# Editing a minibinder against a BrnT family toxin

The target is a BrnT family toxin from Curvibacter.

Target sequence: MVELEYDLLKNEANIRDRGLSYEWVRQFDFESSLIWQDTRQHYSEARYIALGLIGSRAHVVVYAETDRGIRVISFRKANHREQRRYEQETQSRNG

Starting minibinder: QEDELLDENGITFDSLERFMAFLRALLRGERSSGEAPKFPKSHYDRLVAILRRIASSDDPRLSENEEYRRFRRMAIGFLFFLERLRERQ

Structure prediction before any mutation:
């Protein structure tokens, strides 16, 4: 089984502040997402930023890869610019 | 029978790209119709086993291979997807 890991207190805060559970990342479409490495800091392990869909709405997941799956570092809805960027870039990639 | 690509007759996927294209088609079908594809349980187990092998990596030398890491990320996403389909069974 692929494991989804996260800090329980951060998840509780994300639910409280954003109405989003980190468990919803199980529905995130990694296959069709735009992904790049997060190089803003020297992390002890590589971190990635994914812009992709849950349903029809773009979301942003920051995560690290683990030997059993992924660890969610942050998770939020995409803003208006990010939603448009996703739509334009994935349509251009198909067309 | 249309499930030969799922190894019912001993036929296996001949490349990772064909395998991933098959999984993409499943995901697109489920999204457009809302109906989960029906497979025998042994086909789910086989798909999961292949994807877990791709997704499982503890070898640092492989983590430097961007093509492998891309396939691994896709495999992780598809394992979450297949887990959701399996739970609807």
């Amino acid at each position: 089984m692929v494991e989804l890991e996260y800090d329980l207190l951060k998840n509780e805060a994300n639910i409280r502040d954003r109405g989003l559970s980190y468990e919803w990342v199980r529905q995130f479409d990694f296959e069709s997402s735009l992904i790049w490495q997060d190089t803003r800091q020297h992390y002890s392990e590589a971190r990635y930023i994914a812009l992709g869909l849950i349903g029809s709405r773009a979301h942003v997941v920051v995560y690290a890869e683990t030997d059993r799956g992924i660890r969610v570092i942050s998770f939020r809805k995409a803003n208006h610019r990010e939603q448009r960027r996703y739509e334009q870039e994935t349509q251009s990639r198909n067309g | 029978q249309e499930d030969e690509l799922l190894d019912e007759n001993g036929i296996t996927f001949d490349s990772l790209e064909r395998f991933m294209a098959f999984l993409r088609a499943l995901l697109r079908g489920e999204r457009s119709s809302g109906e989960a594809p029906k497979f025998p349980k042994s086909h789910y187990d086989r798909l999961v086993a292949i994807l877990r092998r791709i997704a499982s990596s503890d070898d640092p030398r492989l983590s430097e291979n961007e093509e492998y890491r891309r396939f691994r990320r896709m495999a992780i996403g598809f394992l979450f997807f297949l887990e959701r389909l399996r739970e609807r069974q």

Every structure and binding outcome here is a computed prediction, and none comes from an assay.

## Trial 1: M20F/R73H

The binder's Met20 lies in helix 2 and Arg73 in helix 5. The starting design, which serves as the first baseline, has no reliable placement on the target, so neither residue has contacts to describe. Would M20F/R73H make a stronger or a weaker candidate?

Result: Stronger, the prediction suggests, and this becomes the baseline. His73 nestles against the target's Tyr48, Tyr63 and Glu65, hydrogen bonding to the last two, while Phe20 makes no lasting contact. A polar ring plausibly suits this aromatic and acidic patch, though the paired edits cannot be credited separately.

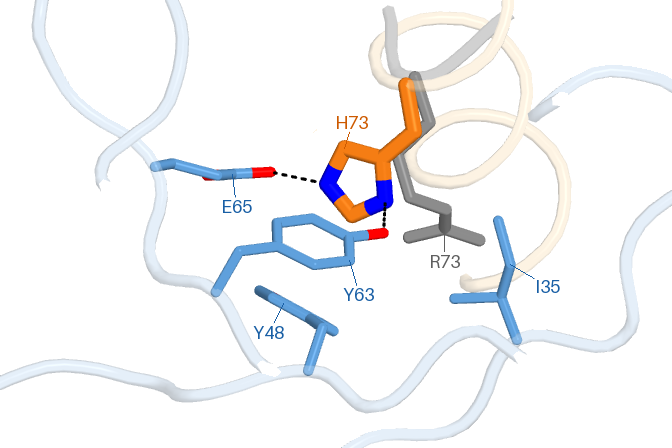
R73H beside the target's Ile35, Tyr48, Tyr63 and Glu65, with the old side chain gray, the new one orange and target residues blue. These views use one predicted model apiece and draw its polar contacts as dashes; the text goes by what most predictions agree on, which may be fewer bonds.

## Trial 2: E17A/F80L

The binder's Glu17, in helix 2, has no steady partner on the target. Phe80, in helix 5, rests against the target's Val2, Glu3, Leu4 and Arg26. Is E17A/F80L neutral for binding?

Result: Yes, it is predicted to be about neutral, and the baseline stays. Leu80 keeps those neighbors except Glu3, and Ala17 stays off the interface. The binder's Arg31 and Arg69 newly meet the target's Asp29 and Glu65, respectively. Both edits may be harmless, or their effects may cancel.

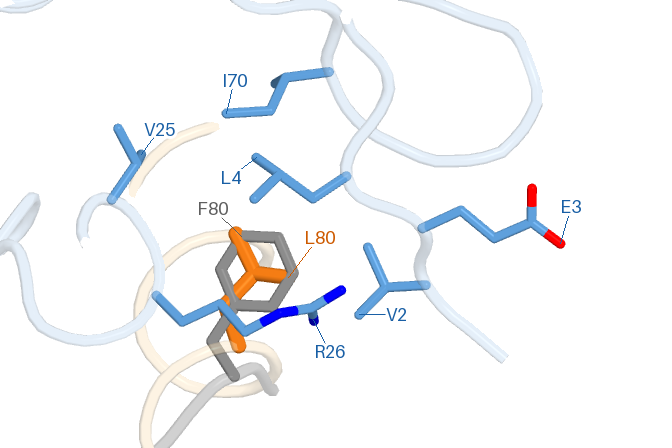
F80L among the target's Val2, Glu3, Leu4, Val25, Arg26 and Ile70.

## Trial 3: R70H

The binder's Arg70, in helix 5, only grazes the target's Ile35. Should R70H be a priority when choosing binders to make?

Result: There is no particular reason, as predicted binding is about unchanged. His70 sits more fully against Ile35, and the binder's Arg31 gains a salt bridge to the target's Glu31. These added contacts bring no clear benefit, and the edit is dropped.

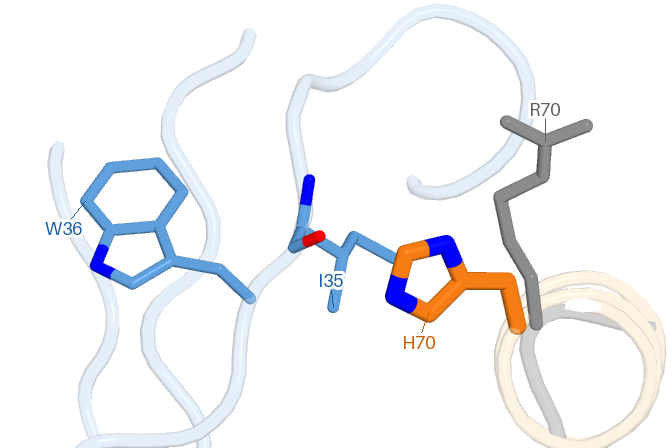
R70H near the target's Ile35 and Trp36.

## Trial 4: R84Y

The binder's Arg84, in helix 5, makes glancing contact with the target's Gln27. Would R84Y give a stronger or a weaker candidate?

Result: Stronger, by prediction, and Tyr84 joins the baseline. It lies against Gln27 and hydrogen bonds to it, while the binder's Arg31 picks up contact with the target's Asp29. Tyrosine's rigid ring and hydroxyl probably suit this neutral, polar partner better than a flexible, charged chain does.

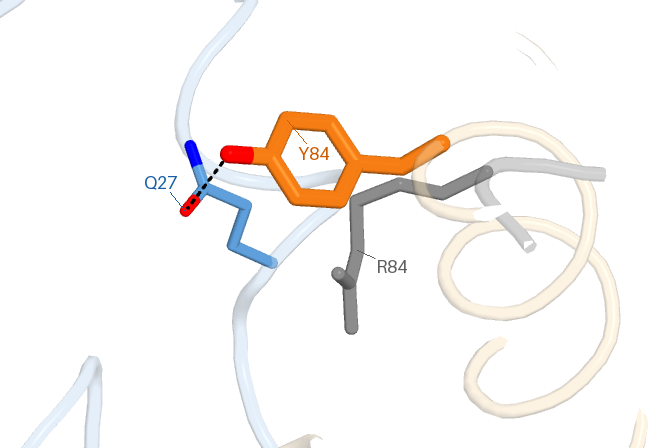
R84Y next to the target's Gln27.

## Trial 5: F78K

The binder's Phe78, in helix 5, leans on the target's Glu31. Is F78K a neutral change?

Result: No, it is predicted to be highly detrimental and is discarded. The binder can no longer be placed with confidence. Lysine might seem a natural partner for glutamate, but the phenyl ring probably supplies packing, against the target or within the binder, that a charge cannot replace.

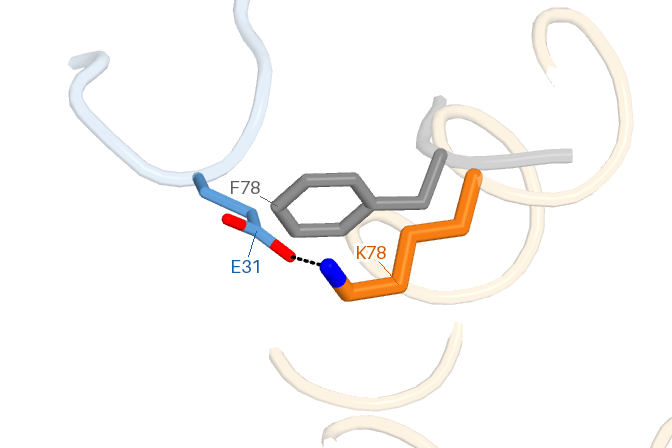
F78K by the target's Glu31.

## Trial 6: F80L

In the current baseline, the binder's Phe80 touches the target's Val2, Glu3, Leu4, Arg26 and Ile70. Does F80L alone deserve priority?

Result: Yes, predicted binding rises, and Leu80 is carried forward. It retains these contacts apart from Glu3. The binder's Arg31 gains a hydrogen bond to the backbone of the target's Gln27, and Tyr84 reaches the target's Arg26. A smaller hydrophobic side chain may let the helix settle more comfortably. Trial 2 also included E17A and lacked Tyr84, and either difference could account for its neutral outcome.

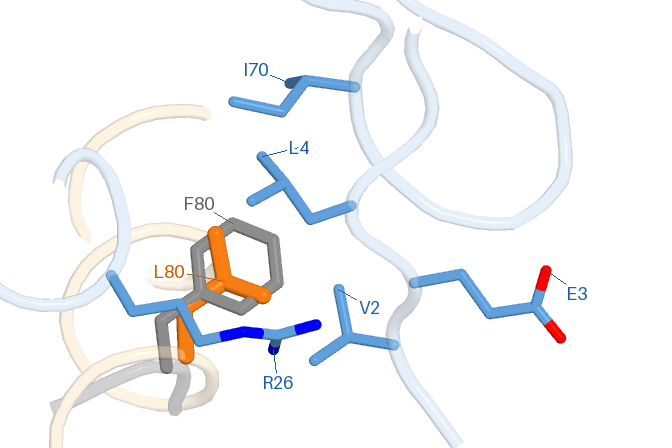
F80L with the target's Val2, Glu3, Leu4, Arg26 and Ile70.

## Trial 7: F19A/S57L

Neither the binder's Phe19, in helix 2, nor Ser57, in a loop, consistently touches the target. Would F19A/S57L be a stronger or a weaker candidate?

Result: Weaker, according to the prediction, so the baseline stands. Both new residues remain off the interface, yet the binder's Arg31 loses its hydrogen bond to the target's Gln27 backbone. Removing a large ring could loosen the binder's own fold, although the loop edit could also be responsible.

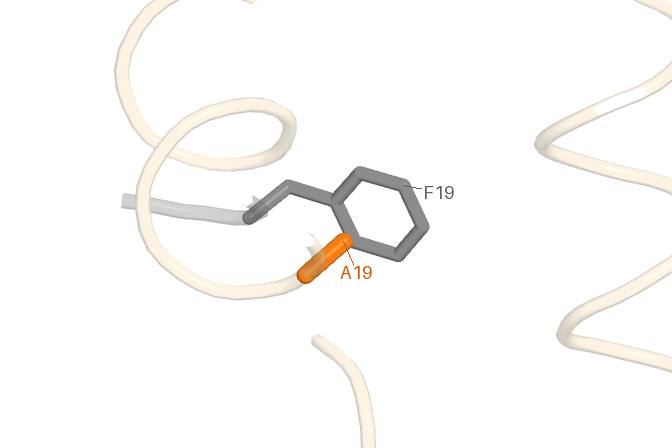
F19A, with no target residue near enough to draw.

## Trial 8: R72E

The binder's Arg72, in helix 5, just brushes the target's Glu65. Is R72E neutral as far as binding goes?

Result: No, predicted binding is far worse, and the edit is rejected. No dependable bound arrangement emerges. The charge reversal would put an acid near Glu65, so repulsion is a likely cause. Even a light contact can restrict which charge a position tolerates.

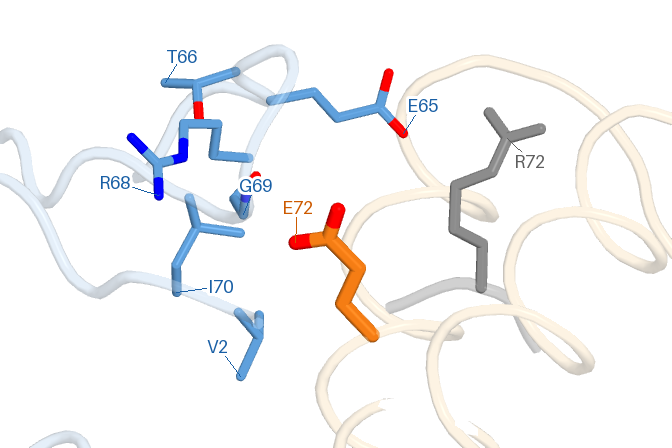
R72E laid onto the earlier design's pose, near the target's Val2, Glu65, Thr66, Arg68, Gly69 and Ile70.

## Trial 9: L27R

The binder's Leu27, in helix 2, has no persistent contact with the target. Should L27R be prioritized?

Result: No, predicted binding falls, and the baseline is kept. Arg27 lies against the target's Asp29 and forms salt bridges with Asp29 and Glu31. However, the binder's Arg31 loses its packing and salt bridge with Asp29, along with its hydrogen bond to the target's Gln27 backbone. The arginines appear to compete for one site in this variant.

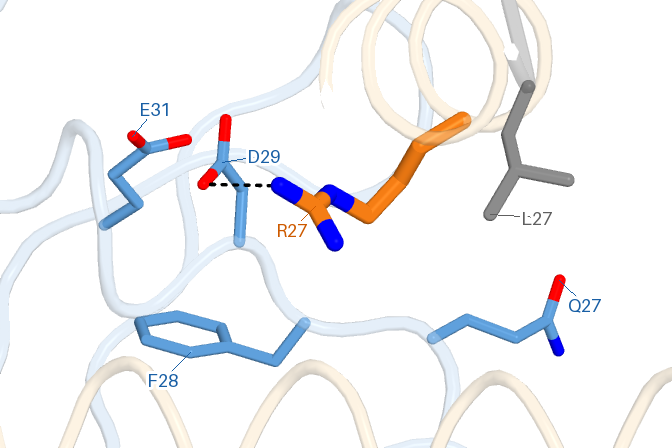
L27R near the target's Gln27, Phe28, Asp29 and Glu31, with the old binder laid onto the new pose.

## Trial 10: R31H

The binder's Arg31, in helix 2, lies along the target's Asp29, forms a salt bridge with it and hydrogen bonds to the backbone of the target's Gln27. Would R31H make a stronger or a weaker candidate?

Result: Weaker, in the prediction, so Arg31 stays. His31 still touches Asp29 but makes neither polar interaction, probably because it is shorter and mostly uncharged. A close approach of like charges, between the binder's Arg70 and the target's Arg93, also disappears, evidently without making up the loss.

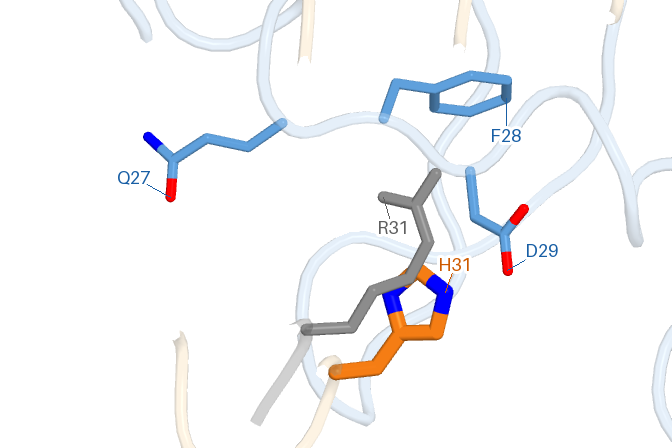
R31H beside the target's Gln27, Phe28 and Asp29.

## Trial 11: H73D

The binder's His73 sits against the target's Tyr48, Tyr63 and Glu65, with hydrogen bonds to Tyr63 and Glu65. Is H73D a neutral change?

Result: No, it is predicted to be severely detrimental and is not kept. The binder's position on the target becomes uncertain. Aspartate offers no ring for the tyrosines and brings negative charge toward Glu65, so it probably spoils both packing and polar pairing.

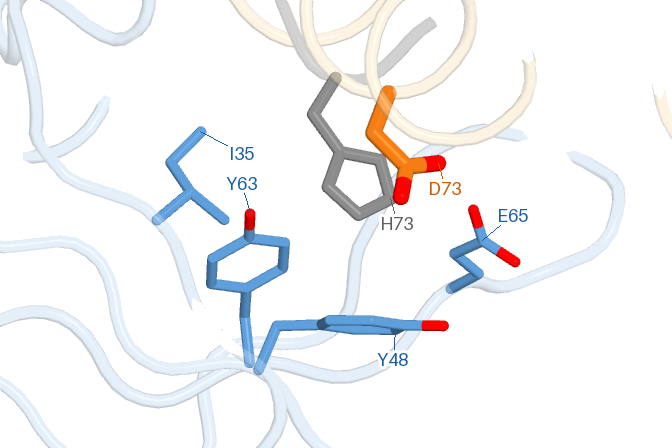
H73D laid onto the earlier design's pose, among the target's Ile35, Tyr48, Tyr63 and Glu65.

## Trial 12: L47I/R72K

The binder's Leu47, in helix 3, has no regular target contact, and Arg72 lightly touches the target's Glu65. Is L47I/R72K worth prioritizing?

Result: Not particularly, since predicted binding is much the same, and the baseline holds. Ile47 stays off the interface, Lys72 still skims Glu65, and the binder's Arg70 gains contact with the target's Ile35. Set beside R72E, this suggests that charge matters more at position 72 than exact shape.

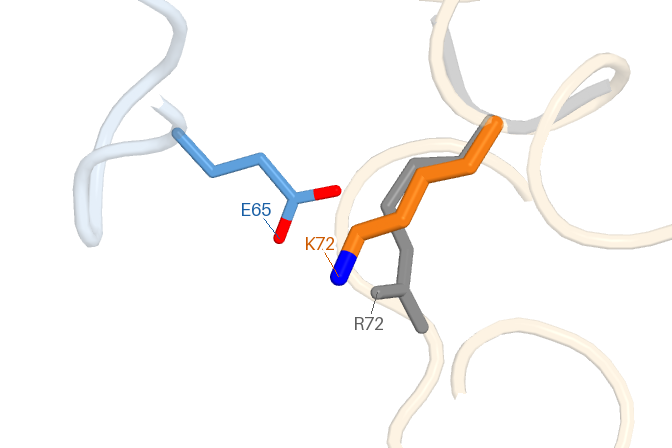
R72K near the target's Glu65.

## Trial 13: M74I

The binder's Met74, in helix 5, rests on the target's Glu31. Would M74I be a stronger or a weaker candidate?

Result: Neither; it is predicted to be roughly equivalent, and Met74 stays. Ile74 preserves the contact, suggesting that either nonpolar side chain can cover this spot.

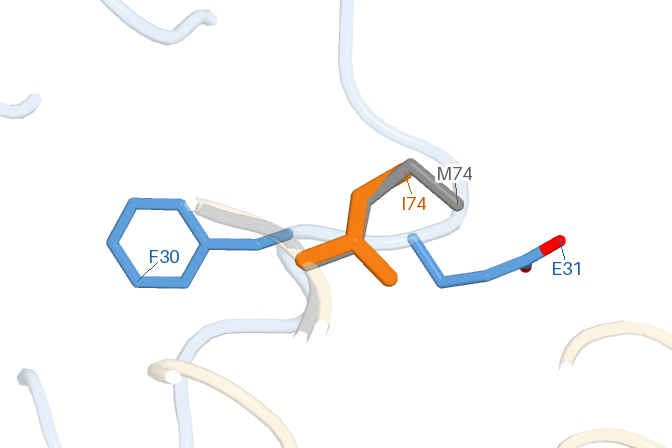
M74I alongside the target's Phe30 and Glu31.

## Trial 14: R70E

In this baseline, the binder's Arg70 hydrogen bonds to the backbone of the target's Ser33 and lies near the target's similarly charged Arg93. Is R70E neutral?

Result: No, it is predicted to be detrimental and is set aside. Glu70 removes the like-charge pairing but loses the hydrogen bond and only grazes the target's Ile35. Arginine, like the histidine tolerated earlier, can donate hydrogen bonds and carries no negative charge. Either property may matter on this largely acidic surface.

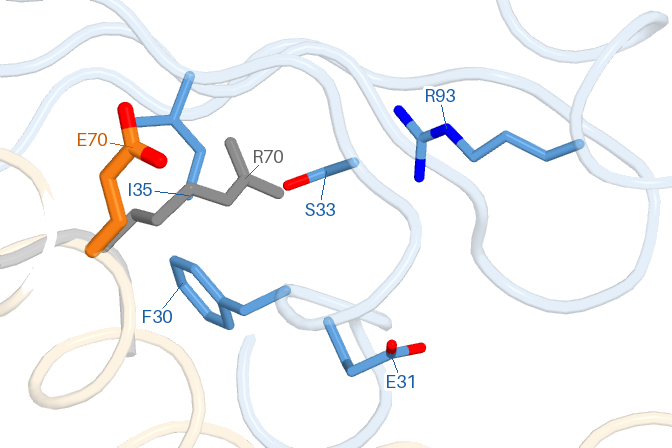
R70E near the target's Phe30, Glu31, Ser33, Ile35 and Arg93.

## Trial 15: H73A

The binder's His73 combines packing against the target's Tyr48, Tyr63 and Glu65 with hydrogen bonds to the latter two. Should H73A be given priority?

Result: No, predicted binding falls sharply, and His73 remains. Ala73 makes only faint contact with the target's Phe30, Ile35 and Tyr63, and the binder's Arg31 loses its bond to the target's Gln27 backbone. Since alanine adds no charge, repulsion is unlikely to be the whole story behind H73D: histidine's bulk and hydrogen bonds appear valuable in themselves.

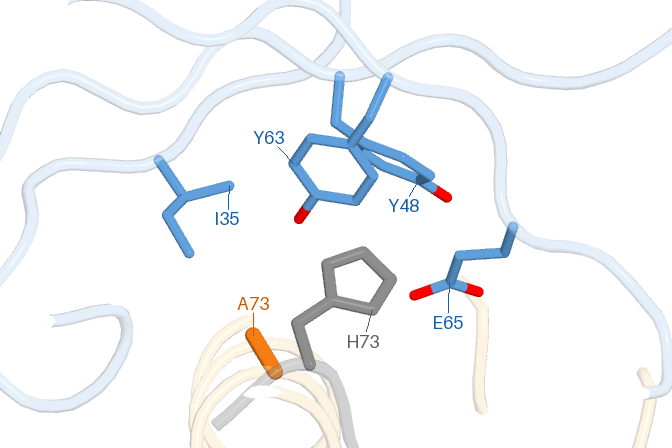
H73A among the target's Ile35, Tyr48, Tyr63 and Glu65.

## Trial 16: N9L/L27R

The binder's Asn9, in a loop, and Leu27, in helix 2, both lack steady contact with the target. Would N9L/L27R make a stronger or a weaker candidate?

Result: Stronger, the prediction indicates, and both edits enter the baseline. Arg27 hydrogen bonds to the target's Gln27 backbone, lies against Asp29 and forms a salt bridge with Glu31. The binder's Arg31 gives up its Gln27 bond and Asp29 packing but, unlike in trial 9, keeps its salt bridge.

The binder's Arg24 trades a salt bridge with the target's Glu31 for a hydrogen bond to that residue's backbone. Arg70 and Met74 gain contact with the target's Ile35 and Phe30, respectively. L27R alone was predicted to be worse on the same baseline, so N9L makes the difference in this pairing. Leu9 has no lasting target contact, and how it helps is unexplained.

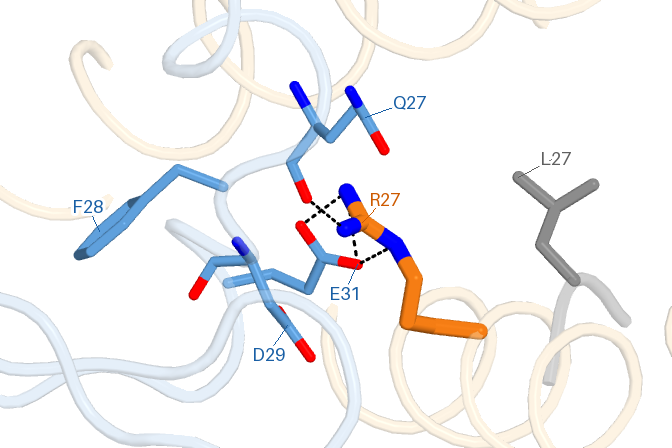
L27R beside the target's Gln27, Phe28, Asp29 and Glu31.

## Trial 17: R52S

The binder's Arg52, in helix 3, makes marginal contact with the target's Met1. Is R52S a neutral change?

Result: Yes, about neutral by prediction, and the baseline is unchanged. Ser52 loses that contact, while the binder's Glu83 gains a salt bridge to the target's Arg26. Position 52 seems peripheral to the interface.

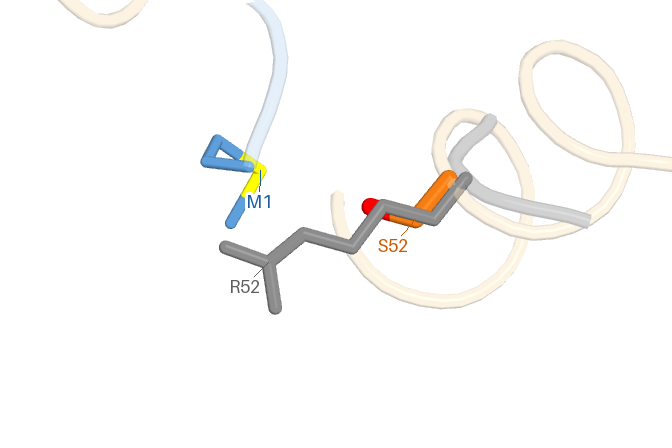
R52S near the target's Met1.

## Trial 18: L51F

The binder's Leu51, in helix 3, makes no sustained contact with the target. Should L51F be prioritized?

Result: No, predicted binding drops steeply, and Leu51 is retained. Phe51 also stays off the interface. The binder's Arg24 loses its bond to the target's Glu31 backbone and Met74 loses contact with the target's Phe30, although Arg27 gains a salt bridge to the target's Asp29. The larger ring may crowd the binder's core and shift its binding helices.

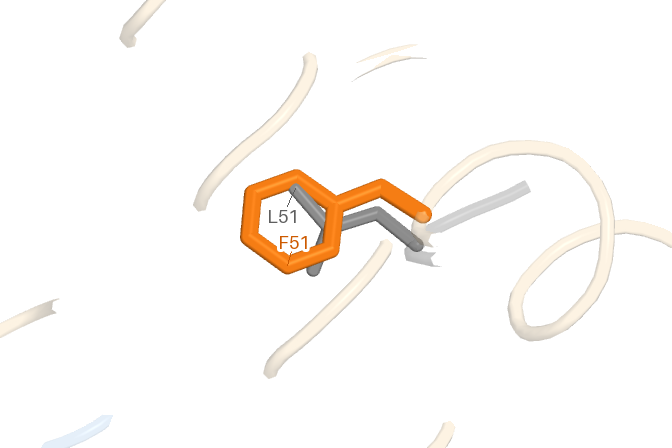
L51F, with no target residue close enough to show.

## The best design

The best design comes from trial 16 and carries N9L/M20F/L27R/R73H/F80L/R84Y. It has a confidently modelled interface and is predicted to bind far better than the starting design.

Final sequence: QEDELLDELGITFDSLERFFAFLRALRRGERSSGEAPKFPKSHYDRLVAILRRIASSDDPRLSENEEYRRFRHMAIGFLLFLEYLRERQ

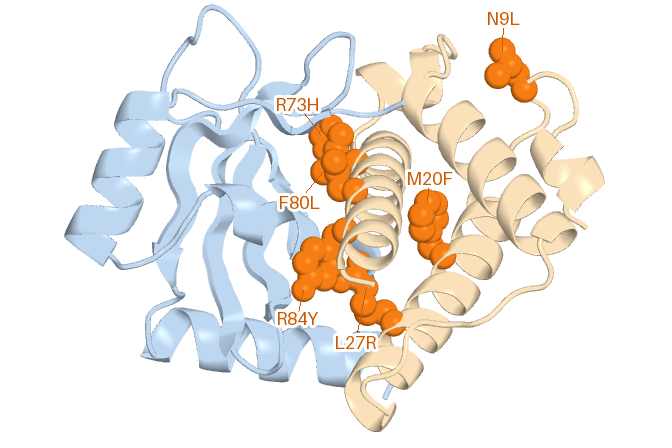
The whole final complex, with the target pale blue, the binder pale orange and side chains that differ from the start as orange spheres.

## What this target wants from a binder

The predictions favor an interface led by the binder's helix 5. Position 73 calls for histidine, whose ring and hydrogen bonds suit the target's Tyr48, Tyr63 and Glu65. Position 72 favors a positive side chain, and in the final model Arg72 forms a salt bridge with Glu65.

Nonpolar contacts continue along that helix. The binder's Ile76, Leu79 and Leu80 cover the target's patch around Val2, Leu4 and Ile70, with leucine preferred to phenylalanine at 80. Phenylalanine at 78 and methionine or isoleucine at 74 suit the target's Glu31, while tyrosine at 84 suits its Gln27.

On helix 2, the predictions favor the binder's Arg24, Arg27 and Arg31 facing the target's stretch from Gln27 to Glu31, where they supply salt bridges and backbone hydrogen bonds. Arg27 is favored only in company with Leu9.

The predictions argue against acids at binder positions 70, 72 and 73, alanine at 73, lysine at 78 and histidine at 31. They also disfavor L51F and F19A/S57L, which suggests that residues away from the target help hold the binding helices in place.